The target is ABC-three component system middle component 6, a protein from Flavobacteriaceae. Its binding site is a mostly helical surface, and the binder is a nanobody.

The target sequence, which may be one domain of the protein: MITPTKHQNIVFNPLILGADILFMLRHKELTIEELFQNLKQTKNLDLDIFFDTLTYLWVIESIKIETNKITKTTDVPK

The starting nanobody: QVQLQESGGGLVQPGGSLRLSCAASGSISRYNAMGWYRQTPGNQRELVATILSRGRTIYADSLKGRFTISRENAENTVYLQMNSLKPEDTAIYYCKYLEISLLFGAETYWGQGTQVTVSS

Predicted structure:
Amino acid sequence: MITPTKHQNIVFNPLILGADILFMLRHKELTIEELFQNLKQTKNLDLDIFFDTLTYLWVIESIKIETNKITKTTDVPK
Amino acid sequence: QVQLQESGGGLVQPGGSLRLSCAASGSISRYNAMGWYRQTPGNQRELVATILSRGRTIYADSLKGRFTISRENAENTVYLQMNSLKPEDTAIYYCKYLEISLLFGAETYWGQGTQVTVSS
Repeated sequence: MITPTKHQNIVFNPLILGADILFMLRHKELTIEELFQNLKQTKNLDLDIFFDTLTYLWVIESIKIETNKITKTTDVPK
Repeated sequence: QVQLQESGGGLVQPGGSLRLSCAASGSISRYNAMGWYRQTPGNQRELVATILSRGRTIYADSLKGRFTISRENAENTVYLQMNSLKPEDTAIYYCKYLEISLLFGAETYWGQGTQVTVSS
């Protein structure tokens, strides 16, 4: 199978978007808005998908969120 | 701004079932998640299950297949169906509500906790 015939939703795979988020946070802290705006520039991204993915990463503790600032759990700046 | 009402706990025999519910009220965000954590004495709270407002679920690996989380968005209520209960499932189960927004950041709310006891 090369591609699905009915609908191509692979761009919205939460693992792919989650990996992009973690990559952007690898060496720096970003605000929630900064993260969204950077991703929106290169992707067809809406708020529902963005917040779904961000919440998932937060629940599994891959990121920390303090008020509106996000850091990667394994790469916490001091 | 968010209040949580938990119910459904109690005493049950090994192999039995319980259904927990948690209703959120107040200022409910479009982008939220609700679920349960559990805690035994001397230990930190651990994730049991979470369901996001769009329906995505997250389960602790050790509970997969025995517990099912579901959500009624019209009532902002989540349910945890717990089957094949074991003595090691004995804990206080806490409802958790969390939300994120671009302007106000992240907020977390906890319920009061409900005791689940699995004993013969």

Numbering runs sequentially along each chain, without an antibody scheme. Of the nanobody's three binding loops, CDR1 starts near target D48 and F51, CDR2 reaches from target D48 and D52 to I60, and CDR3 covers a patch including target I32, F51 and W58.

However plausible they look, all structures and binding effects here are computed, not measured. Each round makes replacements in the parent sequence, the best design so far, and they carry forward only if predicted binding improves.

## Round 1: CDR2

The variant with L52V and R56L binds better than the parent sequence: agree or disagree? Disagree; it is predicted to bind worse. Binder L52 rests against target D52 and T55, which the shorter valine only grazes. Leucine at 56 gives up a salt bridge to target D52 and contact with Y56. Binder R54 picks up the bridge, apparently without making up for the losses.

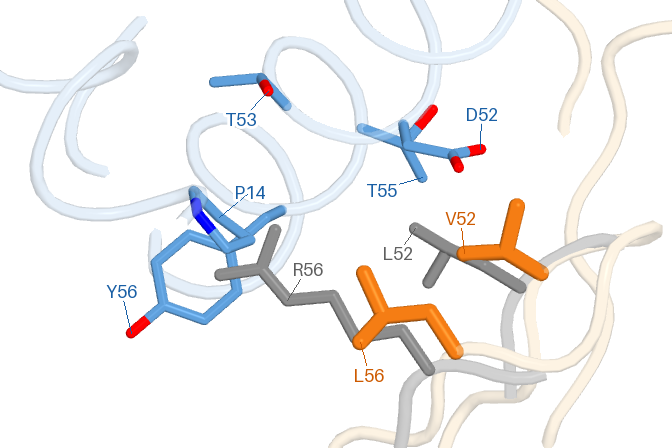
R56L and L52V near target P14, D52, T55 and Y56, with old side chains gray, new ones orange and target residues blue. In every panel, a dashed line is a polar contact in that particular model; the discussion ignores those that don't recur across predictions.

## Round 2: CDR3

Are E99Q and A106G bad news for binding? No, the prediction is neither good nor bad, so the parent sequence stays. Position 99 skims target W58 either way. Glycine loses alanine's contacts with target W58 and I65 but keeps the backbone hydrogen bond to T67, suggesting that the methyl group is dispensable.

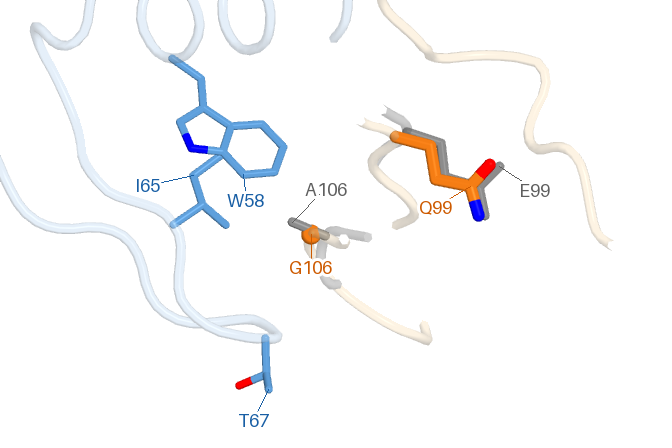
A106G and E99Q beside target W58, I65 and T67.

## Round 3: CDR2

How do L52I, R56G and I58L affect the bound state? It is greatly destabilised in the model. Isoleucine at 52 loses target T55, glycine at 56 makes no lasting contact, and leucine at 58 trades target Y56 and V59 for I2. Binder A106 also loses its backbone bond to target T67, so the disruption seems to spread beyond CDR2.

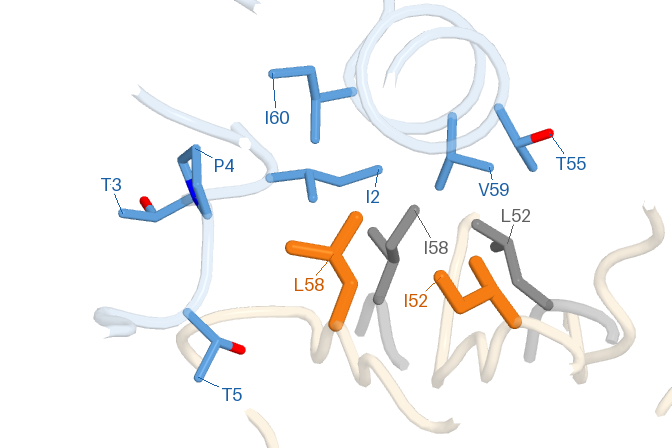
I58L and L52I with target I2, T55, V59 and I60.

## Round 4: CDR3

Would you agree that E99Q, L102M and F104R make a better binder? Yes, predicted binding improves, and all three join the parent sequence. Methionine keeps leucine's contacts with target I32, E33 and F51 while exchanging target L47 for F36. Its flexible, sulfur-containing chain may suit these aromatic rings. Positions 99 and 104 stay peripheral, but no replacement can take sole credit.

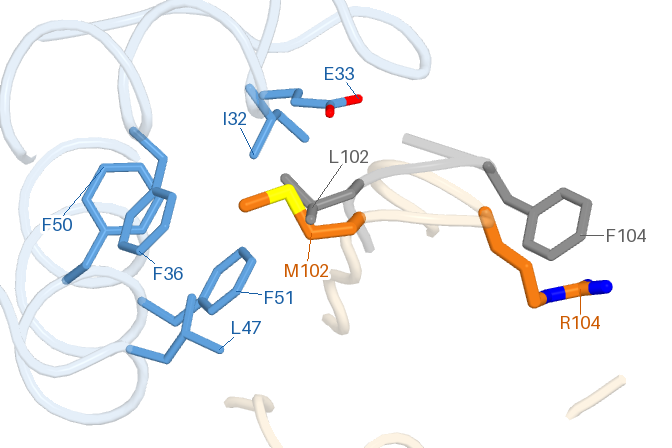
L102M and F104R with target I32, E33, F36 and F51.

## Round 5: CDR2 and CDR3

Do L52V and R104D spell trouble for binding? Yes, it is predicted to weaken. Position 104 only brushes target T67 with either charge. Valine at 52 gives up leucine's close fit against target D52, T55 and Y56, hinting again that reach matters here.

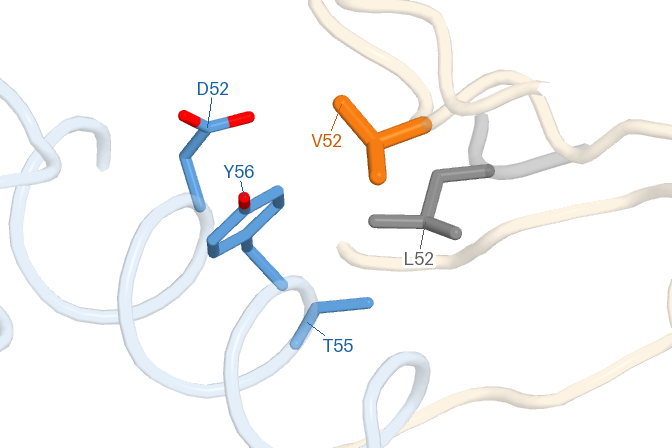
L52V beside target D52, T55 and Y56.

## Round 6: CDR2 and CDR3

What do R54S, I58L and M102Q do to the bound state? They are predicted to destabilise it. Serine hydrogen-bonds to target D52 but loses the salt bridge to D48. Leucine at 58 retains only target I60, and glutamine at 102 only target F51. Lost charge pairing and thinner hydrophobic contact could both contribute.

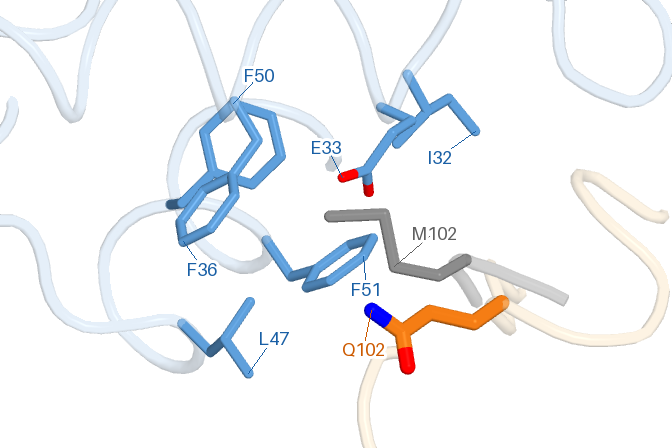
M102Q among target I32, E33, F36 and F51.

## Round 7: All three loops

A33G, R56G and L98E improve on the parent sequence: agree or disagree? Disagree; predicted binding is far worse. Position 33 has little contact to lose, but glycine at 56 abandons target D52 and Y56, and binder L52 slips off target D52 and T55. Glutamate at 98 still meets target W58, where sheltering a charge from water may be costly.

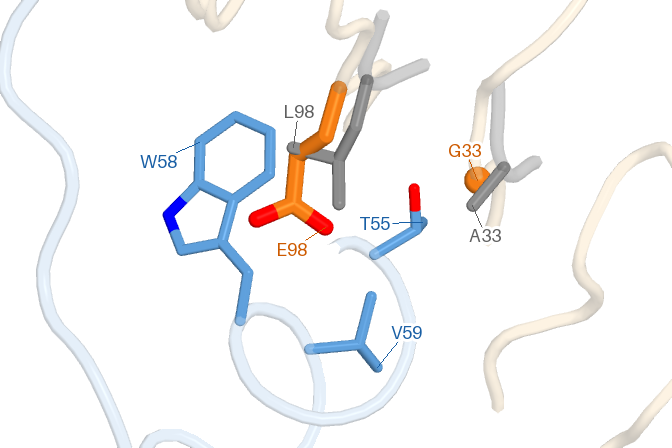
L98E and A33G near target T55, W58 and V59.

## Round 8: All three loops

Are R30K, R56I and S101W bad news? No, predicted binding is about equal, and they are not kept. Lysine preserves the salt bridge to target D48, while tryptophan merely grazes target I32. Isoleucine at 56 loses target Y56 but stays against D52, which binder R54 now bridges. The charge at 56 thus appears replaceable in this combination.

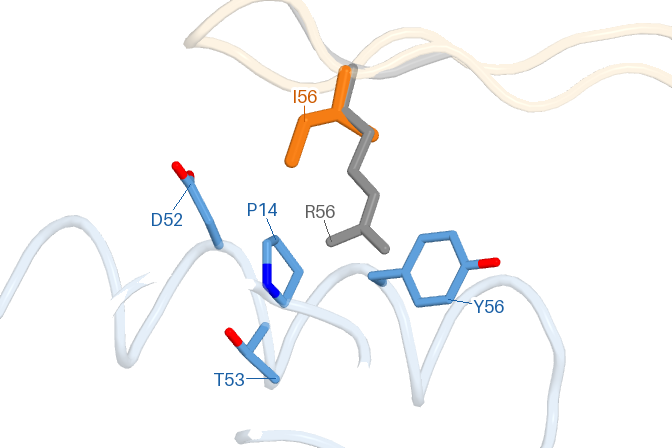
R56I beside target P14, D52 and Y56.

## Round 9: CDR1 and CDR3

How would you characterise the impact of R30T and I100N? The modelled bound state is destabilised. Threonine loses the salt bridge to target D48. Asparagine keeps target F51, meets W58 and hydrogen-bonds to T55, but leaves I32 and L54. A polar amide is probably a poor match for that oily patch.

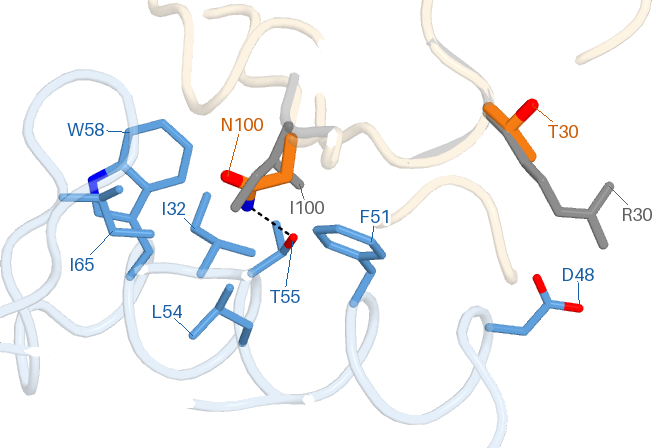
I100N and R30T with target I32, D48, F51, L54 and T55.

## Round 10: CDR2

Would you agree that L52N and R54Y strengthen binding? No, it is predicted to be much weaker. Asparagine replaces leucine's packing with hydrogen bonds to target D52 and T55, and tyrosine swaps the salt bridge to target D48 for hydrogen bonds. Polar groups must shed water to pair up, so these bonds may not repay what is lost.

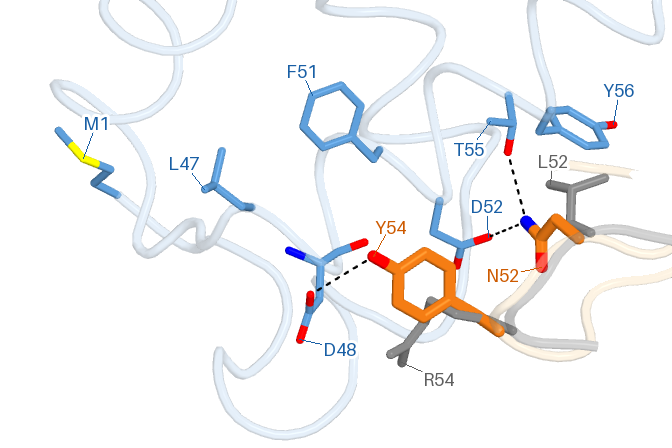
R54Y and L52N near target D48, D52 and T55.

## Round 11: CDR3

Are L98Q and L103E bad news for the binder? No, the prediction is good news, and both enter the parent sequence. Glutamine lies against target W58 as leucine does, and position 103 has no lasting contact either way. Binder I100 gains target T55 and W58 while losing I32. These contacts do not clearly explain the gain.

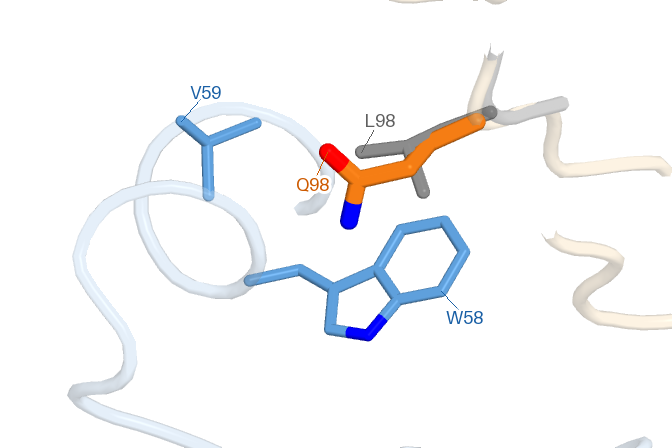
L98Q beside target W58 and V59.

## Round 12: All three loops

How does the bound state respond to Y31R, R56Q and M102K? It is computed to be less stable. Arginine at 31 forms a salt bridge with target D48 and keeps F51. However, glutamine at 56 loses the bridge to target D52, and lysine only skims target E33 and F51, largely vacating methionine's hydrophobic niche. Those losses may outweigh the new pairing.

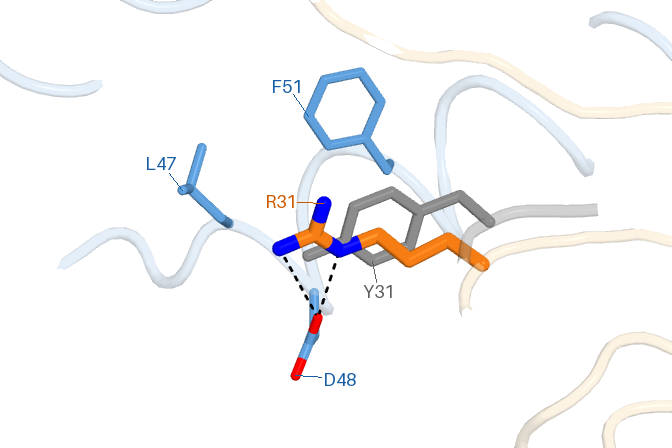
Y31R beside target L47, D48 and F51.

## Round 13: CDR1 and CDR3

Y31E, A33I and G105T make a better binder: agree or disagree? Disagree; it is expected to bind worse. Isoleucine settles against target T55, W58 and V59, and threonine against T67. But glutamate replaces tyrosine's hydrogen bond to target D48 with a nearby negative charge, and repulsion plausibly outweighs the added packing.

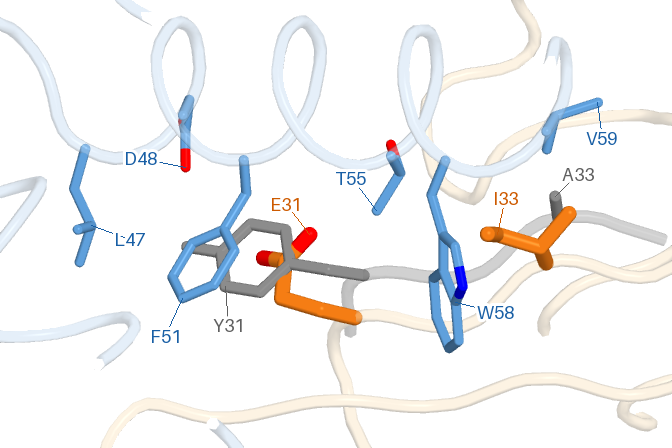
Y31E and A33I with target D48, F51, T55, W58 and V59.

## Round 14: CDR1 and CDR3

Do R30E and A106Y spell trouble? Yes, predicted binding falls sharply. Glutamate turns the salt bridge with target D48 into a meeting of like charges. Tyrosine lies against target W58, I65 and T67, but the backbone bond to T67 disappears, perhaps because the bulky ring holds the chains apart.

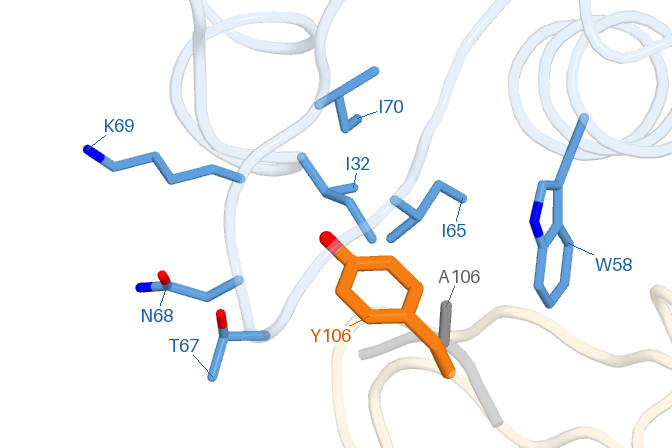
A106Y among target W58, I65 and T67.

## Round 15: CDR1 and CDR3

What is the impact of S29Y and E107W on the bound state? It is predicted to be stabilised, and both join the parent sequence. Position 29 makes no steady contact before or after. Tryptophan at 107 brushes target W58, as glutamate does, and also T67. Binder I100 regains target I32 but loses T55 and W58. The contacts leave this improvement unexplained.

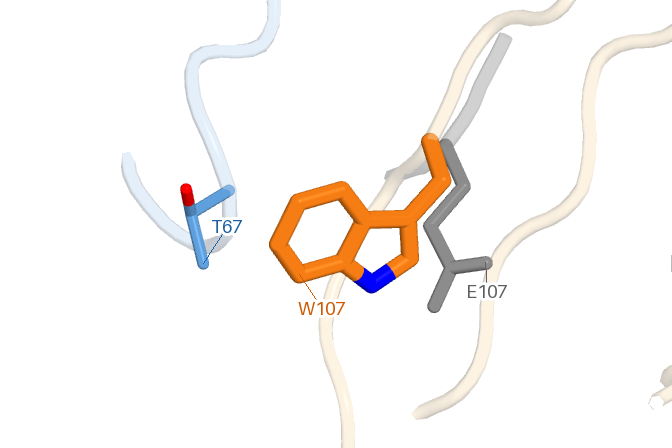
E107W near target T67.

## Round 16: All three loops

Would you agree that Y31I, L52T and Q98L beat the parent sequence? No, computed binding is worse. Isoleucine at 31 leaves target D48 and F51, and threonine at 52 hardly reaches target T55. Leucine at 98 adds target T55 and I65, but the nanobody shifts, bringing framework residues against target V59 and breaking binder R30's bridge to target D48.

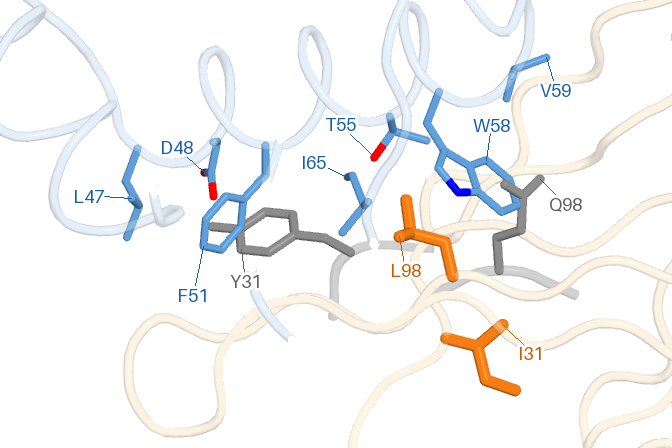
Q98L and Y31I with target D48, F51, T55, W58 and I65.

## Round 17: CDR3

Are M102Y, W107Y and T108V bad news for binding? Yes, it is predicted to weaken. Tyrosine at 102 meets the same target residues as methionine, position 107 stays marginal, and valine sits more firmly on target W58. Nothing in these contacts explains the decline, although a rigid ring at 102 might fit less comfortably.

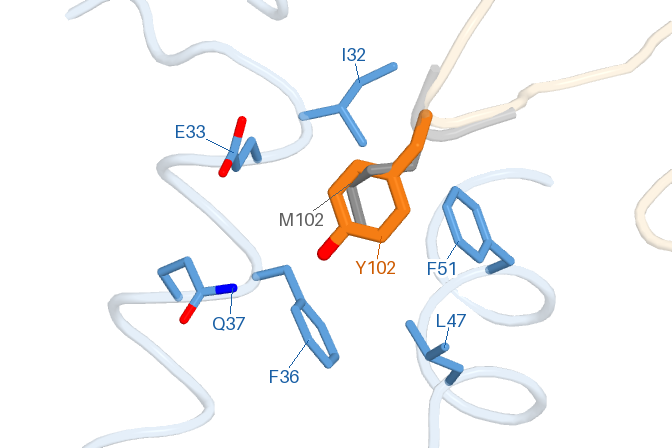
M102Y among target I32, E33, F36 and F51.

## Round 18: CDR3

How do I100L and A106H affect the bound state? The model has it destabilised. Leucine loses target I32 while adding T55, W58 and I65. Histidine keeps alanine's packing partners and hydrogen-bonds to the backbone of target I65, but the backbone bond to T67 is gone. That link may matter more than the extra contacts.

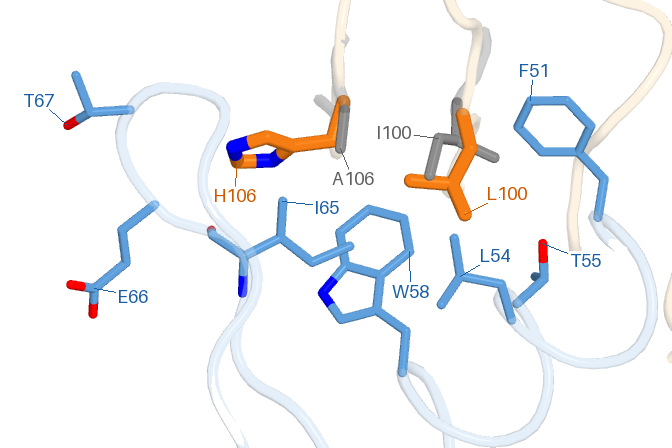
I100L and A106H with target F51, L54, W58, I65 and T67.

## Round 19: CDR1 and CDR3

Y31R and A106P give a better binder: agree or disagree? Disagree; predicted binding is far worse. Arginine exchanges tyrosine's hydrogen bond to target D48 for a salt bridge and rests against target L47 and F51. Proline keeps contact with target W58 and I65 but loses the backbone bond to T67. Its missing amide hydrogen and constrained backbone are plausible causes.

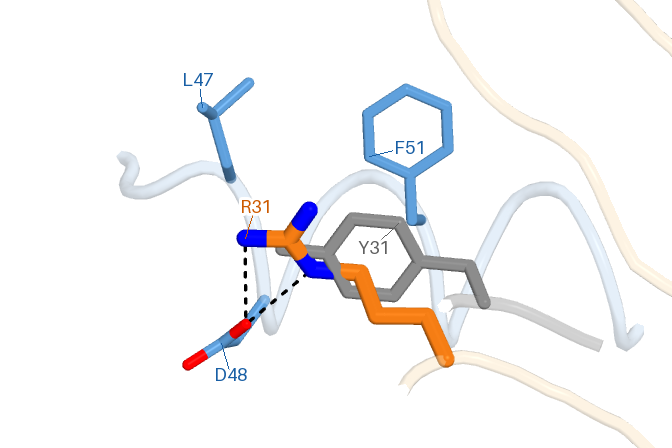
Y31R near target L47, D48 and F51.

## What the target wants

The best design is the one from round 15: QVQLQESGGGLVQPGGSLRLSCAASGSIYRYNAMGWYRQTPGNQRELVATILSRGRTIYADSLKGRFTISRENAENTVYLQMNSLKPEDTAIYYCKYQQISMERGAWTYWGQGTQVTVSS

It carries S29Y, L98Q, E99Q, L102M, L103E, F104R and E107W. It is predicted to bind far better than the starting nanobody, and its interface is modelled with confidence.

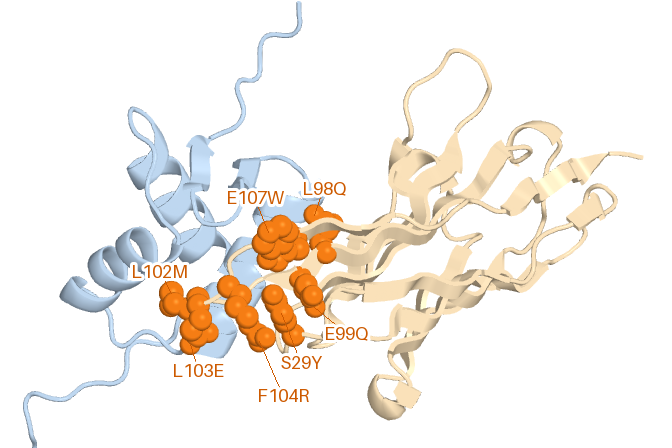
The final complex, with the target pale blue, the binder pale orange and side chains that differ from the start as orange spheres.

Every round changes several residues, so preferences at single positions are inferences. Around the target's acidic D48 and D52, the predictions favor positive charge, supplied by binder R30, R54 and R56. Lysine at 30 and isoleucine at 56 are tolerated in one combination. Binder 31 does best as tyrosine, which both hydrogen-bonds to target D48 and lies against F51.

For packing, the predictions favor particular hydrophobic shapes: binder L52 against target T55 and Y56, binder I58 against target Y56, V59 and I60, binder I100 against target F51 and L54, and flexible binder M102 beside target F36 and F51. Beside target W58, neutral glutamine is favored at binder 98. Binder 106 does best small, as alanine or glycine, with its backbone bonded to target T67.

The predictions argue against acidic residues at binder 30 or 31, glycine at 56, shorter or differently branched side chains at 52, polar ones at 100 or 102, and bulky residues or proline at 106. They favor keeping the charge pairs, hydrophobic fit and backbone link intact while varying the edges of the interface, where most of the retained replacements sit.